The surface this binder covers is mostly helical: a stretch of leucine, isoleucine, valine and alanine side chains, interspersed with charged and polar residues and extending to a proline in a loop. It belongs to a tetratricopeptide repeat protein from Actinomycetes, and the sequence here may be just one domain of that protein.

Target sequence: MVGLGLLLDEKDLPEEAKHWIRKAAKKSDSEAMLILAILLRNTGHLEEAEHWLRKAVEQGNTNASVALGLLLQDTERTEEAEHWLRKAADAGNTIAMNNLGALLRETGRAEEAGHWFRLALKAQDSD

The binder is a nanobody (VHH) of 113 residues, which starts as: EVQLVESGGGVVQPGGSLRLSCVASRIITELDIFAWYRQTPGNQRDWLATIVPFDKTFYADSVKGRFTVSRDNAKNTVYLQMNSLRPEDTALYYCRDDRRDYWGQGTLVTVSS

The two are predicted to dock like this:
Amino acid sequence: MVGLGLLLDEKDLPEEAKHWIRKAAKKSDSEAMLILAILLRNTGHLEEAEHWLRKAVEQGNTNASVALGLLLQDTERTEEAEHWLRKAADAGNTIAMNNLGALLRETGRAEEAGHWFRLALKAQDSD
Amino acid sequence: EVQLVESGGGVVQPGGSLRLSCVASRIITELDIFAWYRQTPGNQRDWLATIVPFDKTFYADSVKGRFTVSRDNAKNTVYLQMNSLRPEDTALYYCRDDRRDYWGQGTLVTVSS
């Protein structure tokens, strides 16, 4: 596995960002797990990325569910992707609602896609 | 082929505002990381701002509170809103796509009276 320190040394990130990521990872913060997973995905470490996303999901991070769904969709695991996007959308994640809608439209379920797009709009308007 | 196109630069008076755009030639998602830099002649590119997934942004001290990075994934576009501009903000501004290690062409911002 690629170590966090080595991965961060490879990234052109500001020191404040690296410091925040290191601190969160030491506390097993699900947001830090999410960020680590995305850094791993962006450098081609897809199996490790999925591992950390699943750990963040286990901690209830719905953004990690969105990220996992997007990773699975990008790697042609569309049925699994739908599962995770739907779980996050059902939990009220507006980003998940939009991405689930897009996936449903692409797979020919236009009426259900519209339902999720409308829910995402309502969620944005109540902010 | 062009991977990133910056726009929105121009001439503005001190205290003014500009919004820069960076249009990607690929679909961007919540998984992507983008950064803004600027460069004056004879100097290295200075980091200004980074947007990472899901509402996390980071800024250089010199622009914190004045500049805001954001994105609109539906338009494949990343933005840099620049407020309270100063003459020292005059530079060529670049966006950078972390995933592809690409630079945009840059867009010139000139702050002068």

Every structure and every verdict on binding here comes from computation, and none from experiment. Residues are numbered sequentially along each chain, without an antibody numbering scheme.

In the starting model, the binder's CDR1 lays L31 against target I38, R41, A67 and L70, while binder D32 forms a salt bridge with target R41. From CDR2, F54 rests on target L34, N63, V66, A67 and I95, and binder F58 covers target P14, E16, A17 and W20. CDR3 and the framework add salt bridges. This design is the first lead, and each variant is made from the current lead and compared with it.

Variant 1, L31->F/F58->V/R99->F, scores below the starting design. It enlarges the CDR1 leucine that lies on target A67 and L70, shrinks the CDR2 ring beside target W20, and removes the CDR3 charge that pairs with target D74. The model cannot place this variant reliably, so its contacts are unknown and no single edit can be blamed.

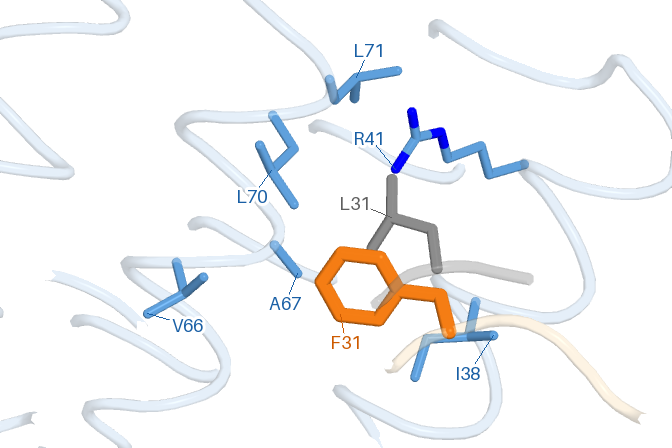
Binder edit L31->F beside target I38, R41, A67 and L70, with the old side chain gray, the new one orange and target residues blue. Dashes in these pictures mark polar contacts in a single prediction; the description keeps to bonds found in a majority of the models.

Variant 2, L31->F/T50->D/K56->Y/R99->T, also scores below the current lead. In the lead's CDR2, T50 grazes target L13 and P14, and K56 leans on target W20. Aspartate would bring a charge near nonpolar side chains, and threonine at binder position 99 cannot keep the salt bridge to target D74. Either might cost something, but there is no dependable pose to check.

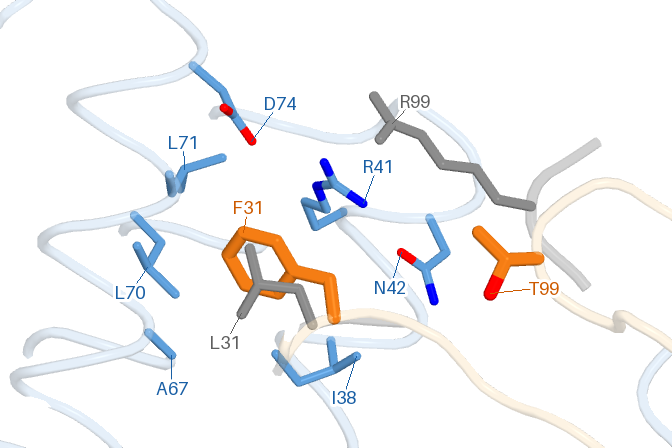
Binder edits L31->F/R99->T with target R41, N42, L70 and D74.

With L31->F/I33->M, variant 3 comes in below the current lead. Both edits lie in CDR1, where I33 only brushes target L39 and N42, and the new placement is again uncertain. L31->F is common to all the variants so far, which suggests that a ring fits the leucine's site poorly, although it is never tested alone.

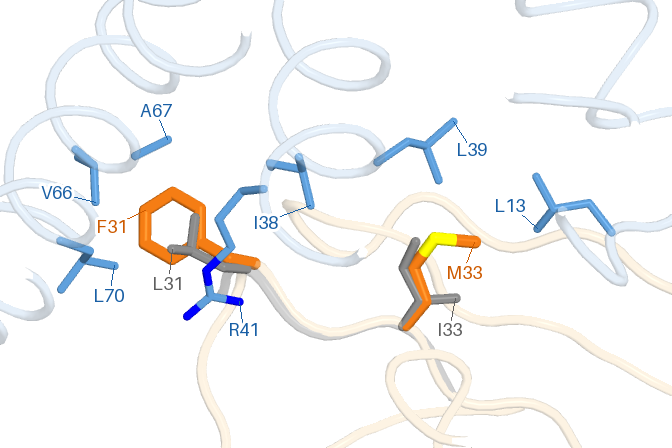
Binder edits L31->F/I33->M, overlaid on the earlier pose, with target I38, L39, R41 and L70.

Variant 4, T29->S/K56->F/R99->K, scores above the current lead and replaces it. Binder position 56 leaves target W20 to lie on target E31 and I35, where a ring plausibly buries more nonpolar surface. Binder K99 gives up arginine's packing and its salt bridge to target D74, and stays near the like charge of target R41. In CDR1, S29 is as marginal a contact as threonine was. Elsewhere, binder E30 gains target L70 and binder D98 gains target N42, while binder F58 loses target E16. The credit belongs to the edits together.

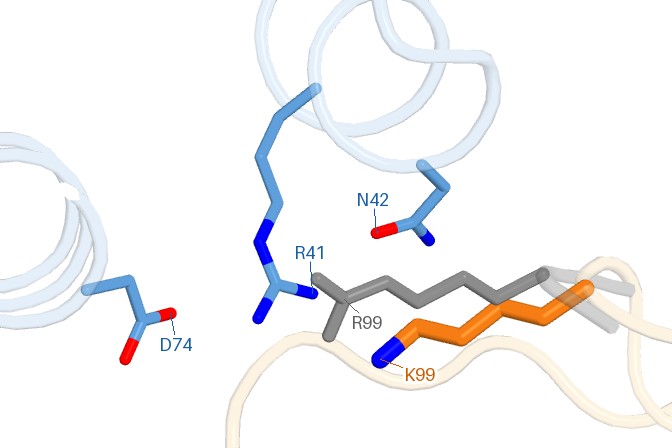
Binder edit R99->K with target R41, N42 and D74.

Variant 5, L31->F/P53->V/F54->D/K99->E, falls far below the current lead, and no trustworthy pose emerges. In the lead, binder P53 and F54 both touch target I38, with F54 spread over a largely hydrophobic patch. Aspartate there would probably be costly to bury. Glutamate at binder position 99 could in principle complement target R41, but it does not rescue this combination.

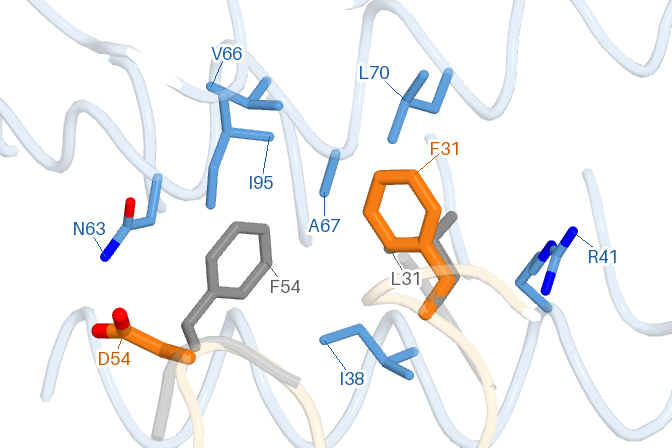
Binder edits L31->F/F54->D, overlaid on the earlier pose, with target I38, N63, A67 and I95.

Variant 6 carries V52->L/D55->G/T57->S/D101->G and scores above the current lead, so these edits are kept. None of the old residues, three in CDR2 and one in CDR3, holds a steady contact with the target. Afterwards binder L52 just reaches target I35, the others remain out of contact, and binder D98 loses target N42. The contacts do not explain the gain; the glycines may let the loops settle more comfortably.

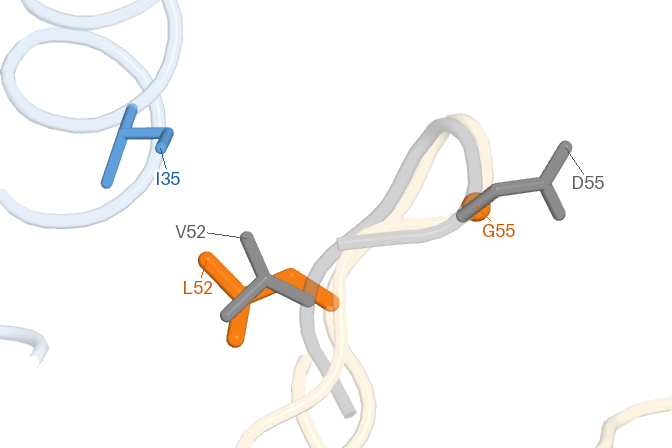
Binder edits V52->L/D55->G with target I35.

Variant 7, S29->N/I33->V/F54->L, scores far below the current lead. Binder L54 keeps target L34, N63 and I95 but no longer reaches I38, V66 or A67. Binder V33 also lets go of target I38, keeping N42, while binder N29 merely skims target R41 and D74. Thinner hydrophobic packing is the likely cause: leucine is nonpolar, but here it covers less of the patch than the broad ring does.

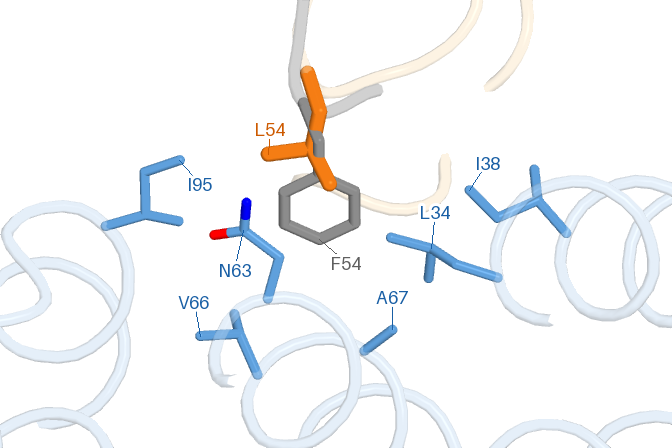
Binder edit F54->L with target L34, I38, N63, V66, A67 and I95.

T50->M/F58->I leaves variant 8 about level with the current lead, which stays. Binder M50 picks up target L13, where threonine made no lasting contact. Binder I58 holds target A17 and W20 and trades P14 for I21, while binder F56 slips off target I35. Gains and losses may cancel, and position 58 appears able to do without an aromatic ring.

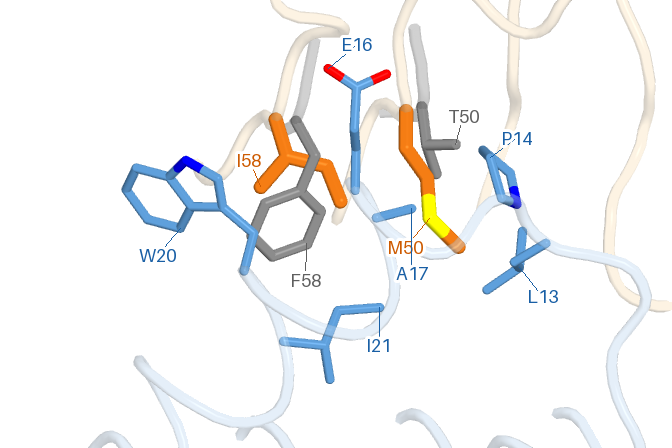
Binder edits T50->M/F58->I with target L13, A17, W20 and I21.

Variant 9, I33->V/P53->A/F56->K/K99->R, also scores on a par with the current lead and is not kept. The smaller residues at binder positions 33 and 53 draw back from target I38. In return, binder K56 lies along target W20 and I35 and forms a salt bridge with target E31, and binder R99 adds a backbone hydrogen bond with target N42. The polar gains may offset the lost packing. Since I33->V is tolerated here, F54->L becomes the stronger suspect in variant 7.

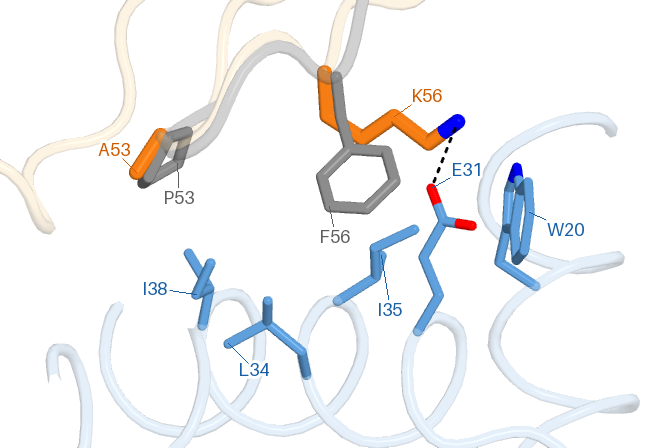
Binder edits P53->A/F56->K with target W20, E31, I35 and I38.

Variant 10, L31->Q/F54->V, lands far below the current lead. The lead's L31 sits against target R41, A67 and L70 and makes a backbone hydrogen bond with R41. Glutamine would put a polar amide there, while valine is much smaller than the ring at binder position 54. Weakening both hydrophobic contacts is a reasonable explanation, though the model finds no settled pose to confirm it.

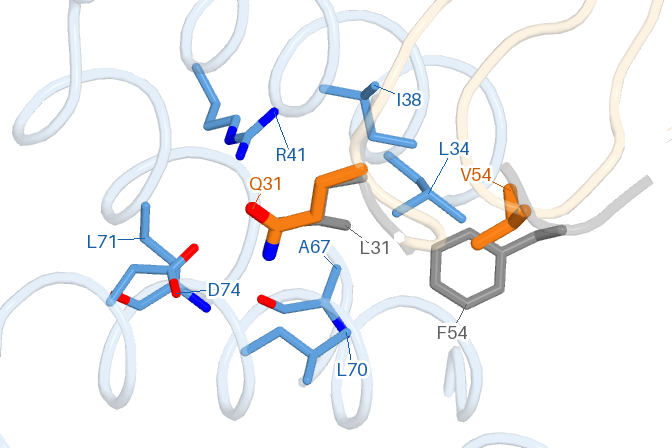
Binder edits L31->Q/F54->V, overlaid on the earlier pose, with target L34, I38, R41 and L70.

Variant 11, E30->N/P53->L/F54->L/K99->F, scores far below the current lead as well. The binder docks differently: position 30 leaves target L70 and I95, and positions 53 and 54 lose their hold on the target. Binder F99 now occupies target L34, N63 and I95, part of the old F54 site. That patch seems to attract an aromatic ring, but supplying one from CDR3 does not make up for the losses.

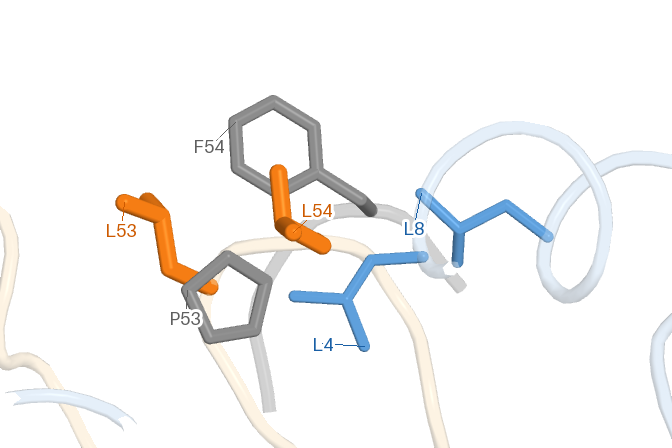
Binder edits P53->L/F54->L, with the earlier binder overlaid on the variant's pose, and target L4 and L8.

For variant 12, S29->R/F54->Q/F58->L/R96->M, the score is far below the current lead's, and the binding geometry is unresolved. In the lead, binder S29 and R96 only graze target R41 and D12, respectively. Glutamine on the hydrophobic patch under binder F54 is a likely liability, and arginine near target R41 could add repulsion. Leucine at binder position 58 looks milder, given that isoleucine is tolerated in variant 8.

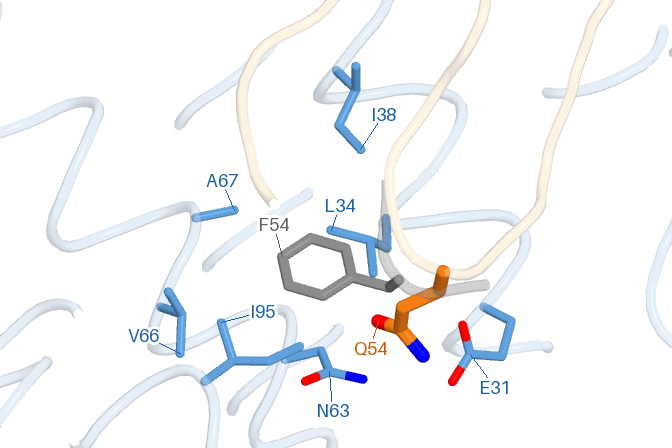
Binder edit F54->Q with target L34, I38, V66, A67 and I95.

Variant 13, S29->A/T50->I/F54->L/F56->M, drops far below the current lead. Binder L54 retains only target N63, and binder M56 loses the ring's contacts with target E31 and I35. Little comes back, since binder A29 makes no steady contact and I50 scarcely meets target L13. The result probably reflects CDR2 giving up the packing of two rings at once.

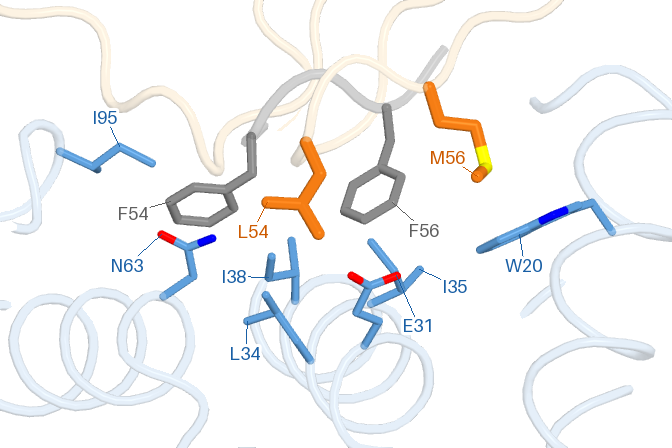
Binder edits F54->L/F56->M with target E31, L34, I35, I38 and N63.

Variant 14, L31->I/D32->G/I33->N/F54->V, scores about the same as the current lead and is not carried forward. Its pose is different. Binder positions 31 and 32 disengage, ending the salt bridge to target R41, while binder N33 hydrogen-bonds to target D125 and binder V54 moves onto target I35. The level score describes another predicted binding mode, so it says little about whether the lead's pose tolerates these edits.

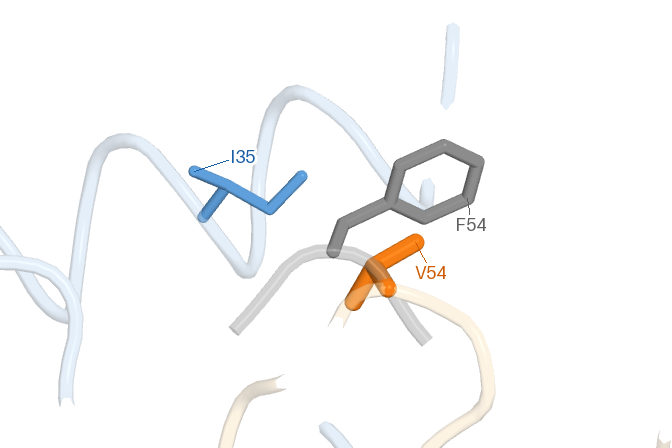
Binder edit F54->V, with the earlier binder overlaid on the variant's pose, and target I35.

F58->R/K99->R puts variant 15 far below the current lead. Binder R58 lies against target E16 and W20 but abandons P14 and A17, and binder R99 adds packing against the like-charged target R41. Binder K64 gains a salt bridge to target E16, yet binder E30 loses target L70 and binder L31 loses its backbone hydrogen bond with target R41. Because K99->R is tolerated in variant 9, the likelier problem is a charge at position 58, over a mostly nonpolar site.

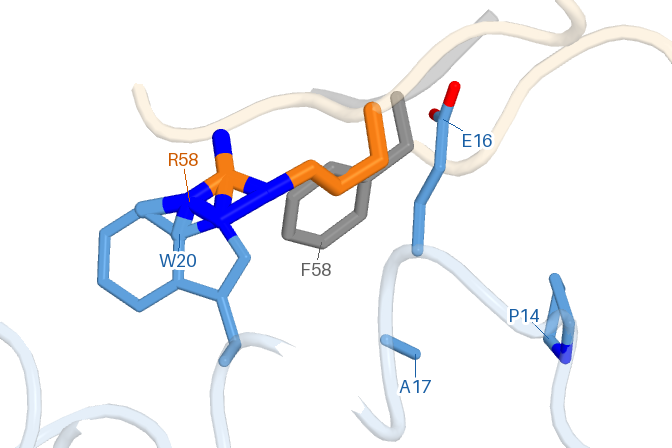
Binder edit F58->R with target P14, E16, A17 and W20.

Variant 16, L31->V/P53->K/F56->H/F58->W, scores far below the current lead and cannot be docked with confidence. It shortens the side chain that reaches target A67 and L70, brings a charge to the position beside target I38, and changes the rings over target I35 and W20. Any of these could disturb the fit.

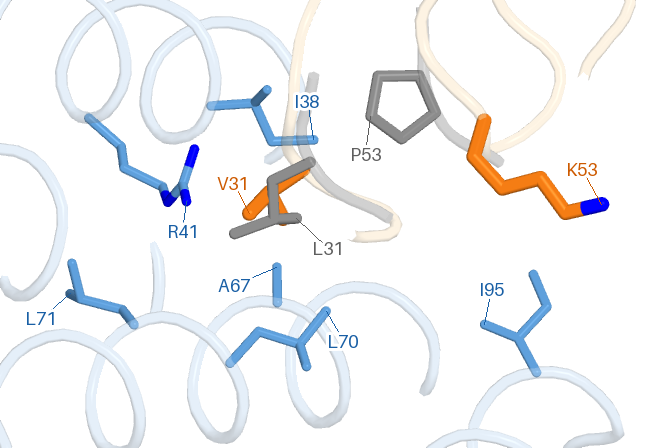
Binder edits L31->V/P53->K with target I38, R41, A67 and L70.

Variant 17, E30->L/I33->Q/F56->I, likewise ends far below the current lead. The replaced binder residues all make contact: E30 with target L70 and I95, I33 with target I38 and N42, and F56 with target E31 and I35. Without a reliable pose the cause stays open, but keeping binder L31 and F54 is evidently not enough by itself.

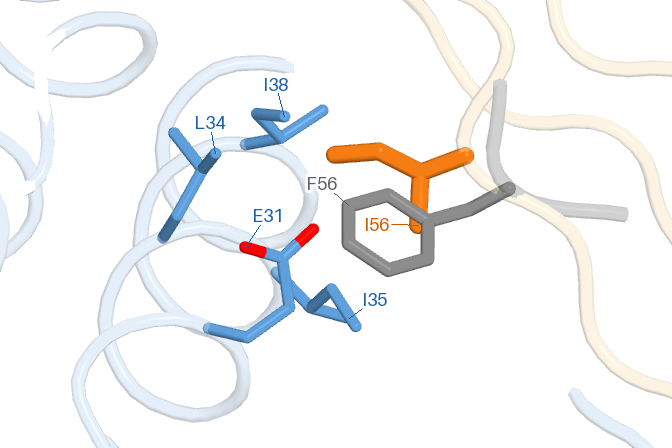
Binder edit F56->I with target E31, L34, I35 and I38.

Variant 18, I33->A/P53->A, scores above the current lead and takes its place. Both alanines pull back from target I38, but binder A33 stays against target N42 and adds a backbone hydrogen bond to it. Binder L52 now settles on target I38 and L39, and binder L31 extends to target L71. The smaller side chains may let their neighbours approach more closely. P53->A also appears in variant 9 without a gain, though with different partners, so neither edit is isolated.

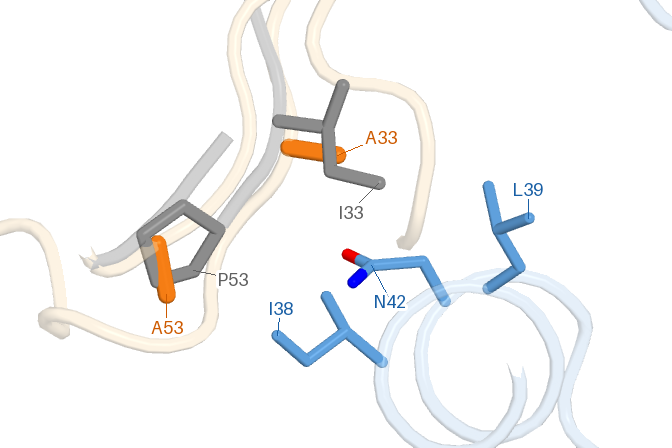
Binder edits I33->A/P53->A with target I38, L39 and N42.

Variant 18 is the best design overall, scoring far above the start with a confidently predicted interface. It accumulates T29->S/I33->A/V52->L/P53->A/D55->G/K56->F/T57->S/R99->K/D101->G.

Final sequence: EVQLVESGGGVVQPGGSLRLSCVASRIISELDAFAWYRQTPGNQRDWLATILAFGFSFYADSVKGRFTVSRDNAKNTVYLQMNSLRPEDTALYYCRDDKRGYWGQGTLVTVSS

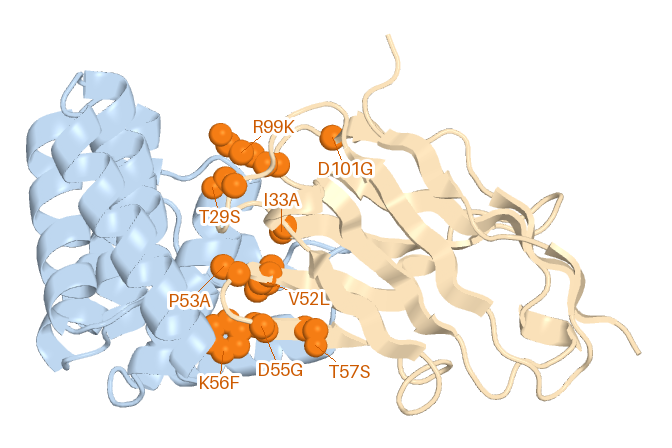
The whole final complex, with the target pale blue, the binder pale orange and the side chains that differ from the start as orange spheres.

The predictions favor a binder that covers this target's hydrophobic helical face with CDR1 and CDR2. At the centre they favor phenylalanine at binder position 54, spanning target L34, I38, N63, V66, A67 and I95, and leucine at binder position 31, against target R41, A67, L70 and L71. Every variant that edits either scores below its lead, except one that docks differently, although those edits always come with others.

Around that core, the predictions favor binder L52 on target I38 and L39, together with small side chains at binder positions 33 and 53. Binder position 56 takes phenylalanine over target E31, L34 and I35, with lysine a possible alternative that pairs with E31. Binder position 58 suits a nonpolar residue, phenylalanine or isoleucine, near target A17. The best model also retains binder E30 against target L70 and I95, the salt bridge from binder D32 to target R41, and CDR1 backbone hydrogen bonds with target R41 and N42. Binder K99 and R100 still sit near the like charge of target R41, and no variant shows that relieving this helps. In this pose, the predictions argue against a smaller or polar residue at binder position 54, a ring, amide or shorter side chain at 31, and arginine at 58.